Student: The target is endoribonuclease HigB: MAAAGGAQSPVNIAIRIAFMYTIRMIKSFRHKGLERFFLTGSKAGITAAHAEKLQIRLTALHAATGPGDMNAAAWKLHPLTGQTPKKQDVEGHWSIWVTGNWRLTFFFEGTDAVLVDYQDYH

The starting nanobody, numbered sequentially along its chain, is: QVQLVESGGGLVQAGGSLRLSCAASGFTGSPPFSAWYRQAPGKEREWVAAIFNRTGSTKYADSVKGRFTISRDNAKNTVYLQMNSLKPEDTAVYYCYVASSSDYWGQGTQVTVSA

Backbone model:
């Protein structure tokens, strides 16, 4: 049964509904090392020197409800259009600057960030 | 000149409360993202809470949910962290972070929670 312990508790149901509607989160990553870093703190799949800046930006993305929340001037938020050289569709994706030529990119499905990626664009 | 000035740290008994403040000056406009981090001795700095200016939306680390509240006073350009039901595990230097034209960090304020 989907009900909490089979009981018909209005409080438990309301808590679940409120939690579902108020959850804003990163739902998926294109970058496996970045995903591991976000979920566990492991730096093995990322450039370790970027970890602090990535943690800050991922924390913000995890709490954001849309791309407008990522519009700190330091992050140089801008929309992406078209496709990458390998025909990945990035229409509607957004980019923020992390350091050097490195960019954190993402797409919003409603209030959730998806397809989060991290690449050196040099 | 941009400044972040933190205050409100101190020594408190377990179960007590403190309110931290982070006053921001020298910014052109309100920062879109502010957060509190903390660092205990021998540990890495960890995120505590975040707030967005545009929506007022907040998010908390699991270890502080229900006990800490982040808020902002836009007129004073000040971010607060209300810390209730404090535990010895909350002992750390607390840092304010603000994203604006750059990544800005405060100098930190010590919070010590005695058993």
């Amino acid at each position: 049964m989907a009900a909490a312990g089979g009981a018909q508790s209005p409080v438990n149901i309301a808590i679940r509904i409120a939690f579902m509607y108020t959850i804003r989160m990163i739902k998926s990553f294109r970058h496996k090392g970045l995903e591991r870093f976000f979920l566990t703190g492991s730096k093995a799949g990322i450039t370790a020197a970027h970890a602090e800046k990535l943690q800050i930006r991922l924390t913000a993305l995890h709490a954001a409800t849309g791309p407008g929340d990522m519009n700190a001037a330091a992050w140089k938020l801008h929309p992406l259009t078209g496709q990458t050289p390998k025909k990945q569709d990035v229409e509607g994706h957004w980019s923020i600057w992390v350091t050097g030529n490195w960019r954190l990119t993402f797409f919003f499905e409603g209030t959730d960030a998806v397809l989060v990626d991290y690449q050196d664009y040099h | 000149q941009v400044q972040l000035v933190e205050s409100g740290g101190g020594l408190v008994q377990a179960g007590g409360s403190l309110r931290l403040s982070c006053a921001a000056s020298g910014f052109t406009g309100s920062p879109p993202f502010s957060a509190w981090y903390r660092q205990a001795p021998g540990k890495e700095r960890e995120w505590v809470a975040a707030i967005f200016n545009r929506t007022g939306s907040t998010k908390y680390a699991d270890s502080v949910k229900g006990r800490f509240t982040i808020s902002r006073d836009n007129a004073k350009n000040t971010v607060y962290l209300q810390m209730n039901s404090l535990k010895p595990e909350d002992t750390a230097v607390y840092y304010c972070y603000v994203a604006s034209s750059s990544d800005y960090w405060g100098q930190g304020t010590q919070v010590t929670v005695s058993a």

Tutor: All structures and changes in binding here are computed predictions, unconfirmed by measurement.

Student: What comes of replacing the binder's phenylalanine 52 to tyrosine and serine 100 to tyrosine?

Tutor: In CDR2, Phe52 rests against the target's Ala60, Ala63, Ala64 and Asp69. In CDR3, Ser100 makes backbone hydrogen bonds with the target's Ala73 and Ala74. This variant is expected to be a weaker binder. Tyr100 keeps those bonds, while Tyr52 hydrogen-bonds to the Ala60 backbone but leaves Ala64. The binder's Lys59 also loses its bond to the target's Arg24. A hydroxyl may fit poorly among these alanines.

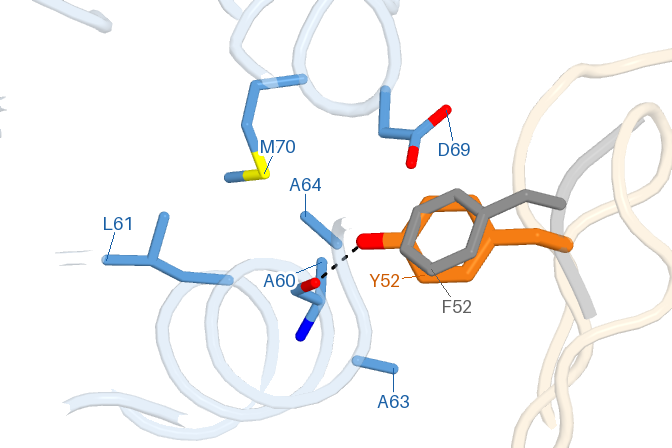
Phenylalanine 52 to tyrosine near target Ala60, Ala63, Ala64 and Asp69, with the old side chain gray, the new one orange and the target blue. These views use one predicted model apiece and draw its polar contacts as dashes; some don't hold up in repeat predictions, and the text doesn't count them.

Student: And serine 101 to leucine with serine 102 to asparagine?

Tutor: These CDR3 serines only graze the target, Ser101 at Ala73 and Ala74, Ser102 at Ala74. The prediction is a weaker binder. The new residues touch just as lightly, so the contacts don't explain it.

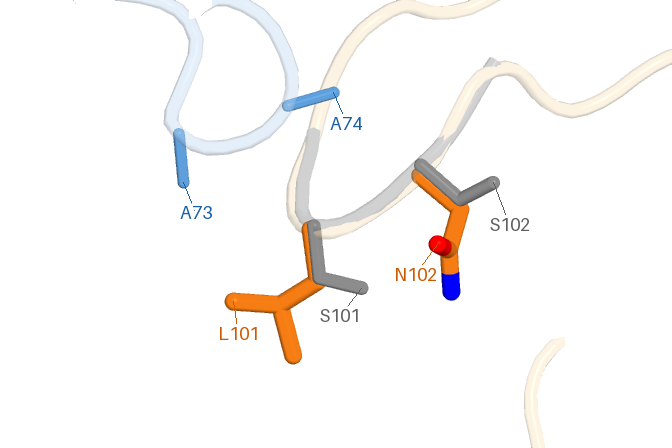
Serine 101 to leucine and serine 102 to asparagine, beside target Ala73 and Ala74.

Student: How about phenylalanine 33 to threonine and tyrosine 97 to leucine?

Tutor: Phe33 in CDR1 lies against the target's Ala60 and Trp75, and Tyr97 in CDR3 against its Ile56. A much weaker binder is expected, with no reliable placement on the target. Removing both rings probably leaves this hydrophobic surface poorly covered.

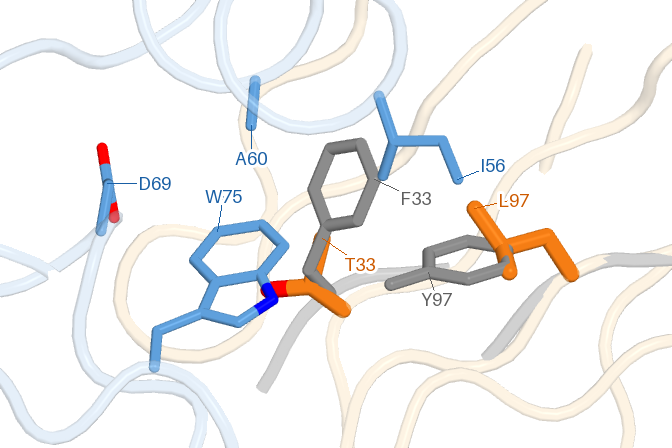
Phenylalanine 33 to threonine and tyrosine 97 to leucine, with target Ile56, Ala60 and Trp75.

Student: What about phenylalanine 52 to arginine plus serine 101 to tyrosine?

Tutor: Phe52 covers the target's alanine patch around Ala63, and Ser101 skims its Ala73 and Ala74. This pair is expected to make a far weaker binder, and its position is uncertain. Burying a charge among alanines could be costly, though Tyr101 may contribute.

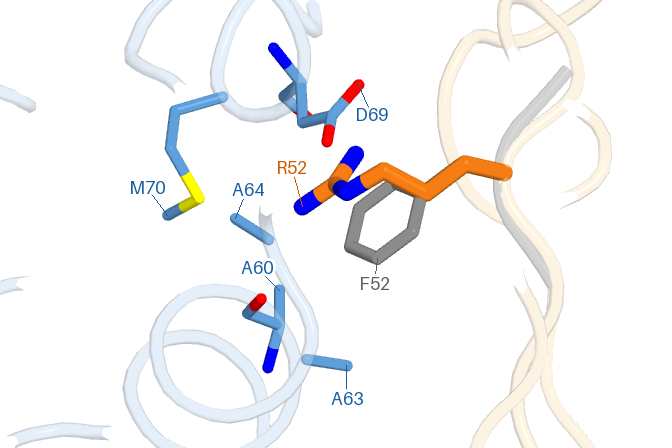
Phenylalanine 52 to arginine, overlaid on the earlier pose, near target Ala60, Ala63, Ala64 and Asp69.

Student: Suppose we take arginine 54 to tyrosine and tyrosine 97 to glutamate?

Tutor: Arg54 in CDR2 forms a salt bridge with the target's Asp69, while Tyr97 meets its Ile56. Again we expect a much weaker binder, without a trustworthy arrangement. Losing the bridge and bringing a charge toward Ile56 are both plausible causes.

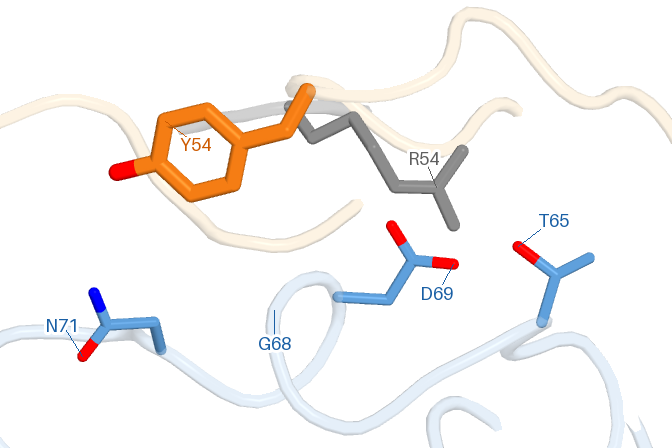
Arginine 54 to tyrosine, near target Thr65, Asp69 and Asn71.

Student: And proline 32 to phenylalanine with asparagine 53 to serine?

Tutor: Pro32 in CDR1 touches the target's Ala72, and Asn53 in CDR2 has no lasting contact. Predicted binding is about unchanged, so the starting sequence remains the best design so far. Phe32 also reaches the target's Asp69 and Asn71, but the binder's Ser57 and Lys59 lose hydrogen bonds to target Arg24, perhaps cancelling the gain.

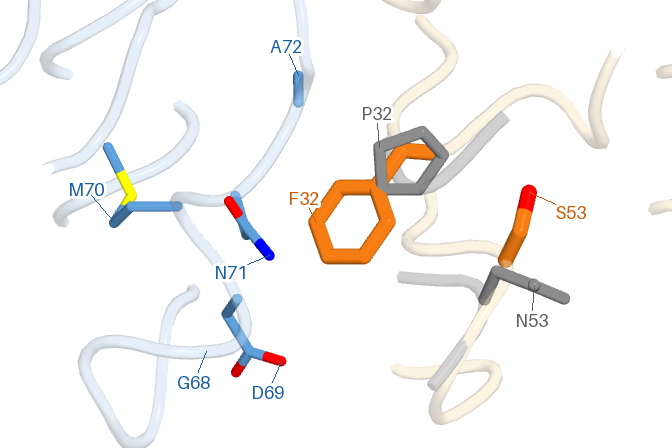
Proline 32 to phenylalanine and asparagine 53 to serine, with target Asp69, Asn71 and Ala72.

Student: What of proline 32 to valine and serine 101 to aspartate?

Tutor: Pro32 sits on the target's Ala72, and Ser101 brushes its Ala73 and Ala74. The variant is expected to be a stronger binder and becomes the best design so far. Val32 contacts both Asn71 and Ala72 in that target loop, while Asp101 stays peripheral. Valine may add packing without disturbing the bonds to Arg24, but either replacement could be responsible.

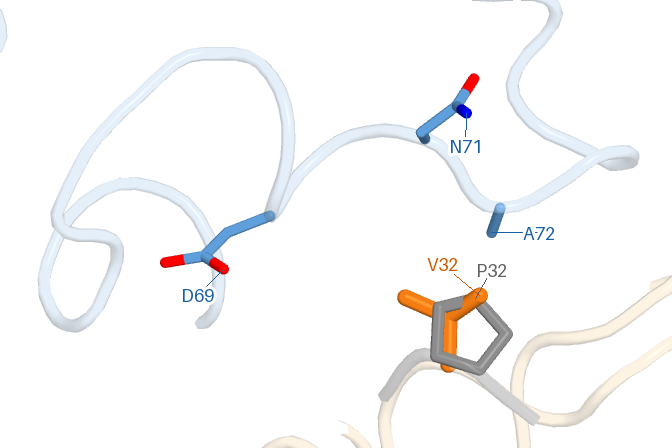
Proline 32 to valine, beside target Asn71 and Ala72.

Student: From there, what about arginine 54 to leucine and aspartate 101 to tryptophan?

Tutor: Arg54 pairs with the target's Asp69, and Asp101 hardly meets its Ala73 and Ala74. The expectation is a far weaker binder. Leu54 finds no stable partner, and Trp101 gains nothing for its bulk. The missing salt bridge is a likely factor, as with tyrosine at 54.

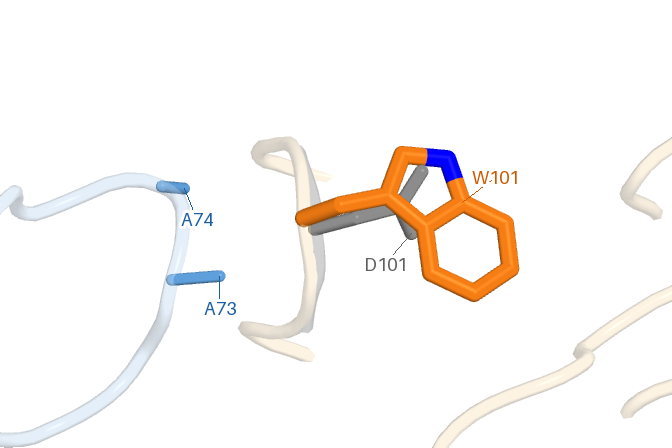
Aspartate 101 to tryptophan, beside target Ala73 and Ala74.

Student: How do phenylalanine 33 to leucine and tyrosine 97 to arginine fare?

Tutor: Phe33 contacts the target's Ala60 and Trp75, and Tyr97 its Ile56. Together the replacements are predicted to give a much weaker binder. The nanobody docks differently, with both new residues on the target's Thr59 and Arg97 hydrogen-bonding to it. The rings may help hold the original orientation.

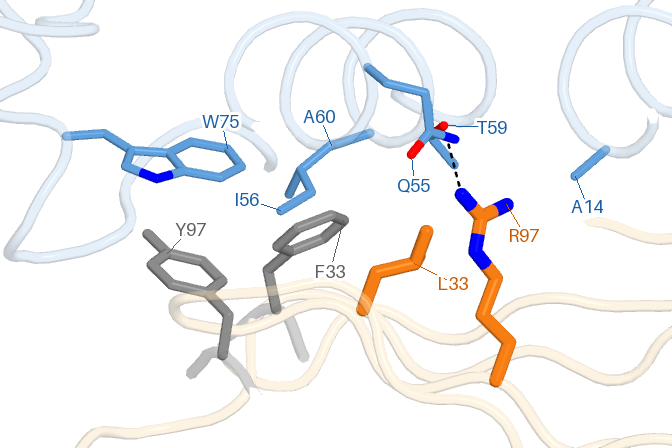
Phenylalanine 33 to leucine and tyrosine 97 to arginine, with target Ile56, Thr59, Ala60 and Trp75.

Student: And phenylalanine 33 to tyrosine with serine 102 to glycine?

Tutor: Phe33 spans the target's Ala60 and Trp75, while Ser102 just reaches its Ala74. A stronger binder is expected, making this the best design so far. Tyr33 keeps the same partners and Gly102 remains marginal. Retaining the ring presumably preserves the fit, but these contacts don't reveal the source of the gain.

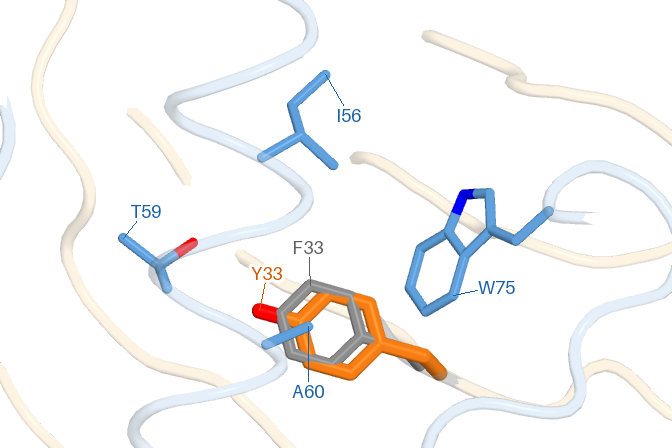
Phenylalanine 33 to tyrosine, near target Ala60 and Trp75.

Student: What happens with tyrosine 33 to isoleucine and aspartate 103 to phenylalanine?

Tutor: Tyr33 lies on the target's Ala60 and Trp75. Asp103 in CDR3 makes a salt bridge with the target's Arg57 and a hydrogen bond with Trp75. This one is expected to be a far weaker binder. In an altered pose, Ile33 keeps only Ala60, and Phe103 meets the target's Val11, Glu52, Gln55 and Ile56. That packing apparently cannot make up for the lost ring and charge.

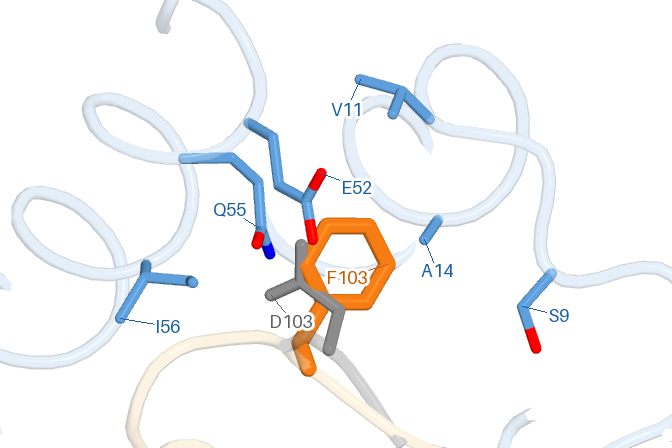
Aspartate 103 to phenylalanine, with the old binder overlaid on the new pose, near target Val11, Glu52, Gln55 and Ile56.

Student: What about tyrosine 33 to tryptophan and tyrosine 97 to isoleucine?

Tutor: Both tyrosines touch the target's Trp75, with Tyr33 also on its Ala60 and Tyr97 on its Ile56. We expect a weaker binder. Trp33 contacts the target's Ile56, Thr59 and Ala60, and Ile97 keeps Ile56, so both leave Trp75. The binder's Glu44 also loses its salt bridge to target Lys43. Shape seems to matter beyond hydrophobicity.

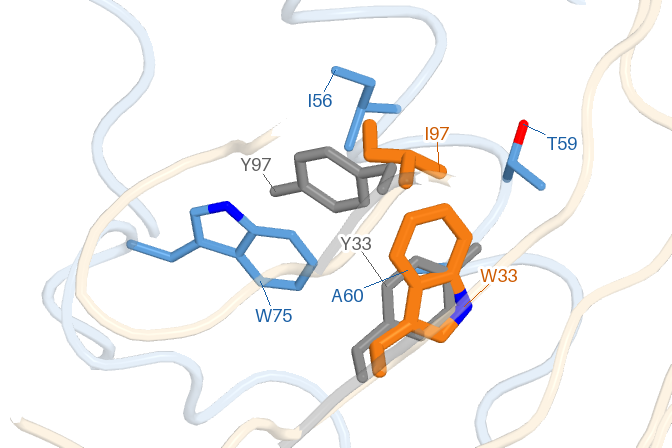
Tyrosine 33 to tryptophan and tyrosine 97 to isoleucine, with target Ile56, Thr59, Ala60 and Trp75.

Student: And valine 32 to isoleucine plus serine 100 to threonine?

Tutor: Val32 leans on the target's Asn71 and Ala72, and Ser100 bonds backbone to backbone with its Ala73 and Ala74. The variant is predicted to be a weaker binder. Those contacts survive, but the binder's Tyr37 comes away from target Ile56. Extra bulk might nudge the nanobody, though the contacts give no clear cause.

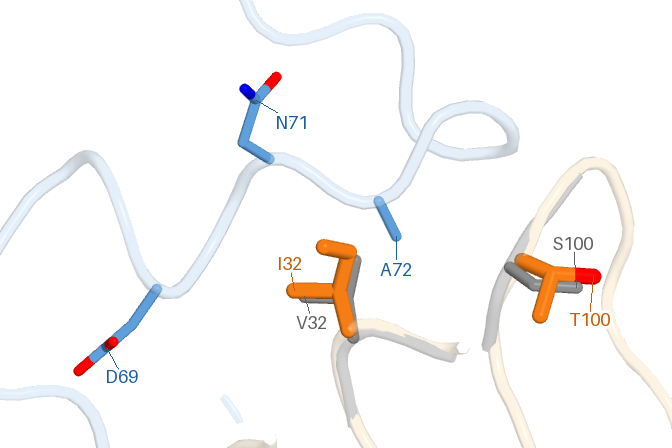
Valine 32 to isoleucine and serine 100 to threonine, with target Asp69, Asn71 and Ala72.

Student: How about threonine 55 to serine and aspartate 103 to glutamate?

Tutor: Thr55 in CDR2 grazes the target's Asp69, and Asp103 engages its Arg57 and Trp75. This is expected to be a stronger binder, so it becomes the best design so far. Ser55 hydrogen-bonds to Asp69, while Glu103 keeps the Arg57 bridge without the Trp75 bond. The binder's Phe52 adds contact with target Met70, and its Ser57 bonds to the backbone of target Ala63. CDR2 may sit more snugly, though neither replacement is tested alone.

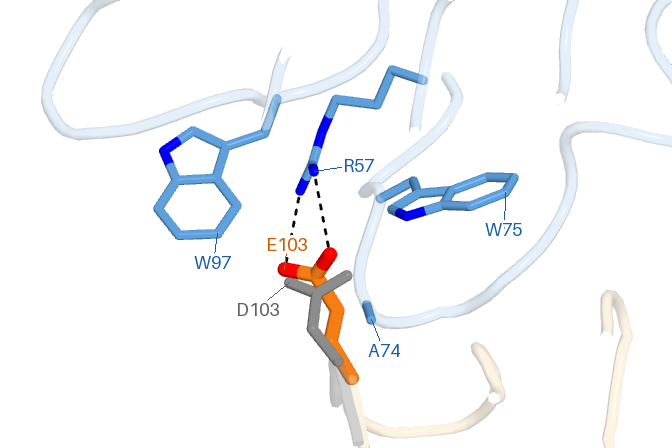
Aspartate 103 to glutamate, near target Arg57 and Trp75.

Student: What do alanine 99 to isoleucine and glutamate 103 to tryptophan do?

Tutor: Ala99 in CDR3 nestles against the target's Trp75, and Glu103 pairs with its Arg57. A much weaker binder is expected. The pose changes, putting Ile99 on the target's Ile56 and Thr59, and Trp103 on its Pro10, Glu52, Gln55 and Ile56. As with phenylalanine at 103, losing the bridge may unseat the loop, and isoleucine may crowd Trp75.

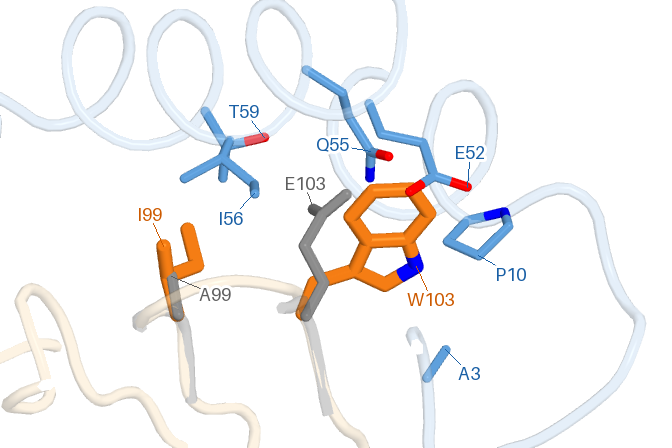
Glutamate 103 to tryptophan and alanine 99 to isoleucine, with the old binder overlaid on the new pose, near target Pro10, Glu52, Ile56 and Thr59.

Student: And phenylalanine 52 to glutamate with tyrosine 97 to proline?

Tutor: Phe52 covers the target's three alanines, Asp69 and Met70. Tyr97 rests on the target's Ile56 and hydrogen-bonds to its Trp75. The prediction is a far weaker binder. Glu52 brings negative charge close to Asp69, Pro97 has no consistent contact, and the binder's Ser55 and Thr58 lose bonds to target Asp69 and Arg24, respectively. Repulsion and lost packing probably both contribute.

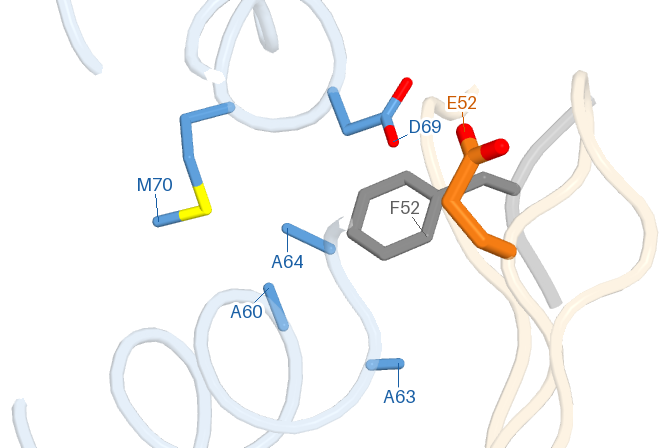
Phenylalanine 52 to glutamate, near target Ala60, Ala63, Ala64, Asp69 and Met70.

Student: What about phenylalanine 52 to tyrosine and serine 55 to valine?

Tutor: Phe52 sits on that same patch, and Ser55 hydrogen-bonds to the target's Asp69. This variant is expected to be a much weaker binder. Tyr52 bonds to the target's Ala60 backbone but leaves Met70, and valine has no hydroxyl to offer Asp69. The binder's Ser57 loses its bonds to target Arg24 and Ala63, suggesting that CDR2 is unsettled.

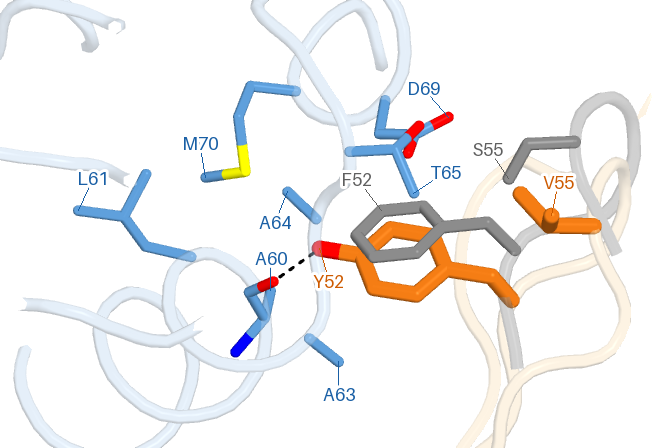
Phenylalanine 52 to tyrosine and serine 55 to valine, with target Ala60, Ala63, Asp69 and Met70.

Student: Which design is best overall?

Tutor: It carries Val32, Tyr33, Ser55, Asp101, Gly102 and Glu103. Its interface is confidently modelled, and it is expected to be a far stronger binder than the start: QVQLVESGGGLVQAGGSLRLSCAASGFTGSPVYSAWYRQAPGKEREWVAAIFNRSGSTKYADSVKGRFTISRDNAKNTVYLQMNSLKPEDTAVYYCYVASDGEYWGQGTQVTVSA

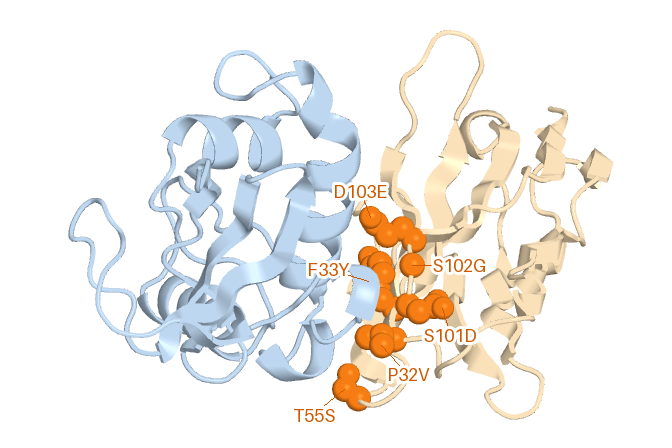
The final complex, with the target pale blue, the binder pale orange and the side chains that differ from the start as orange spheres.

Student: So what does this target want from a binder?

Tutor: Every replacement comes paired, so individual preferences are inferences. The predictions favor aromatic rings over the target's helical surface: the binder's Tyr33 on Ala60 and Trp75, Phe52 on the alanine patch and Met70, and Tyr97 on Ile56. They favor an acidic residue at binder position 103 facing target Arg57, arginine at 54 and serine at 55 near target Asp69, and intact hydrogen bonds from binder residues 57 to 59 to target Arg24. Valine suits binder position 32, and small side chains suit 99, 100 and 102. They disfavor charges at 52 or 97, tyrosine at 52, aliphatic residues or tryptophan at 33, and bulky hydrophobic side chains at 101 or 103.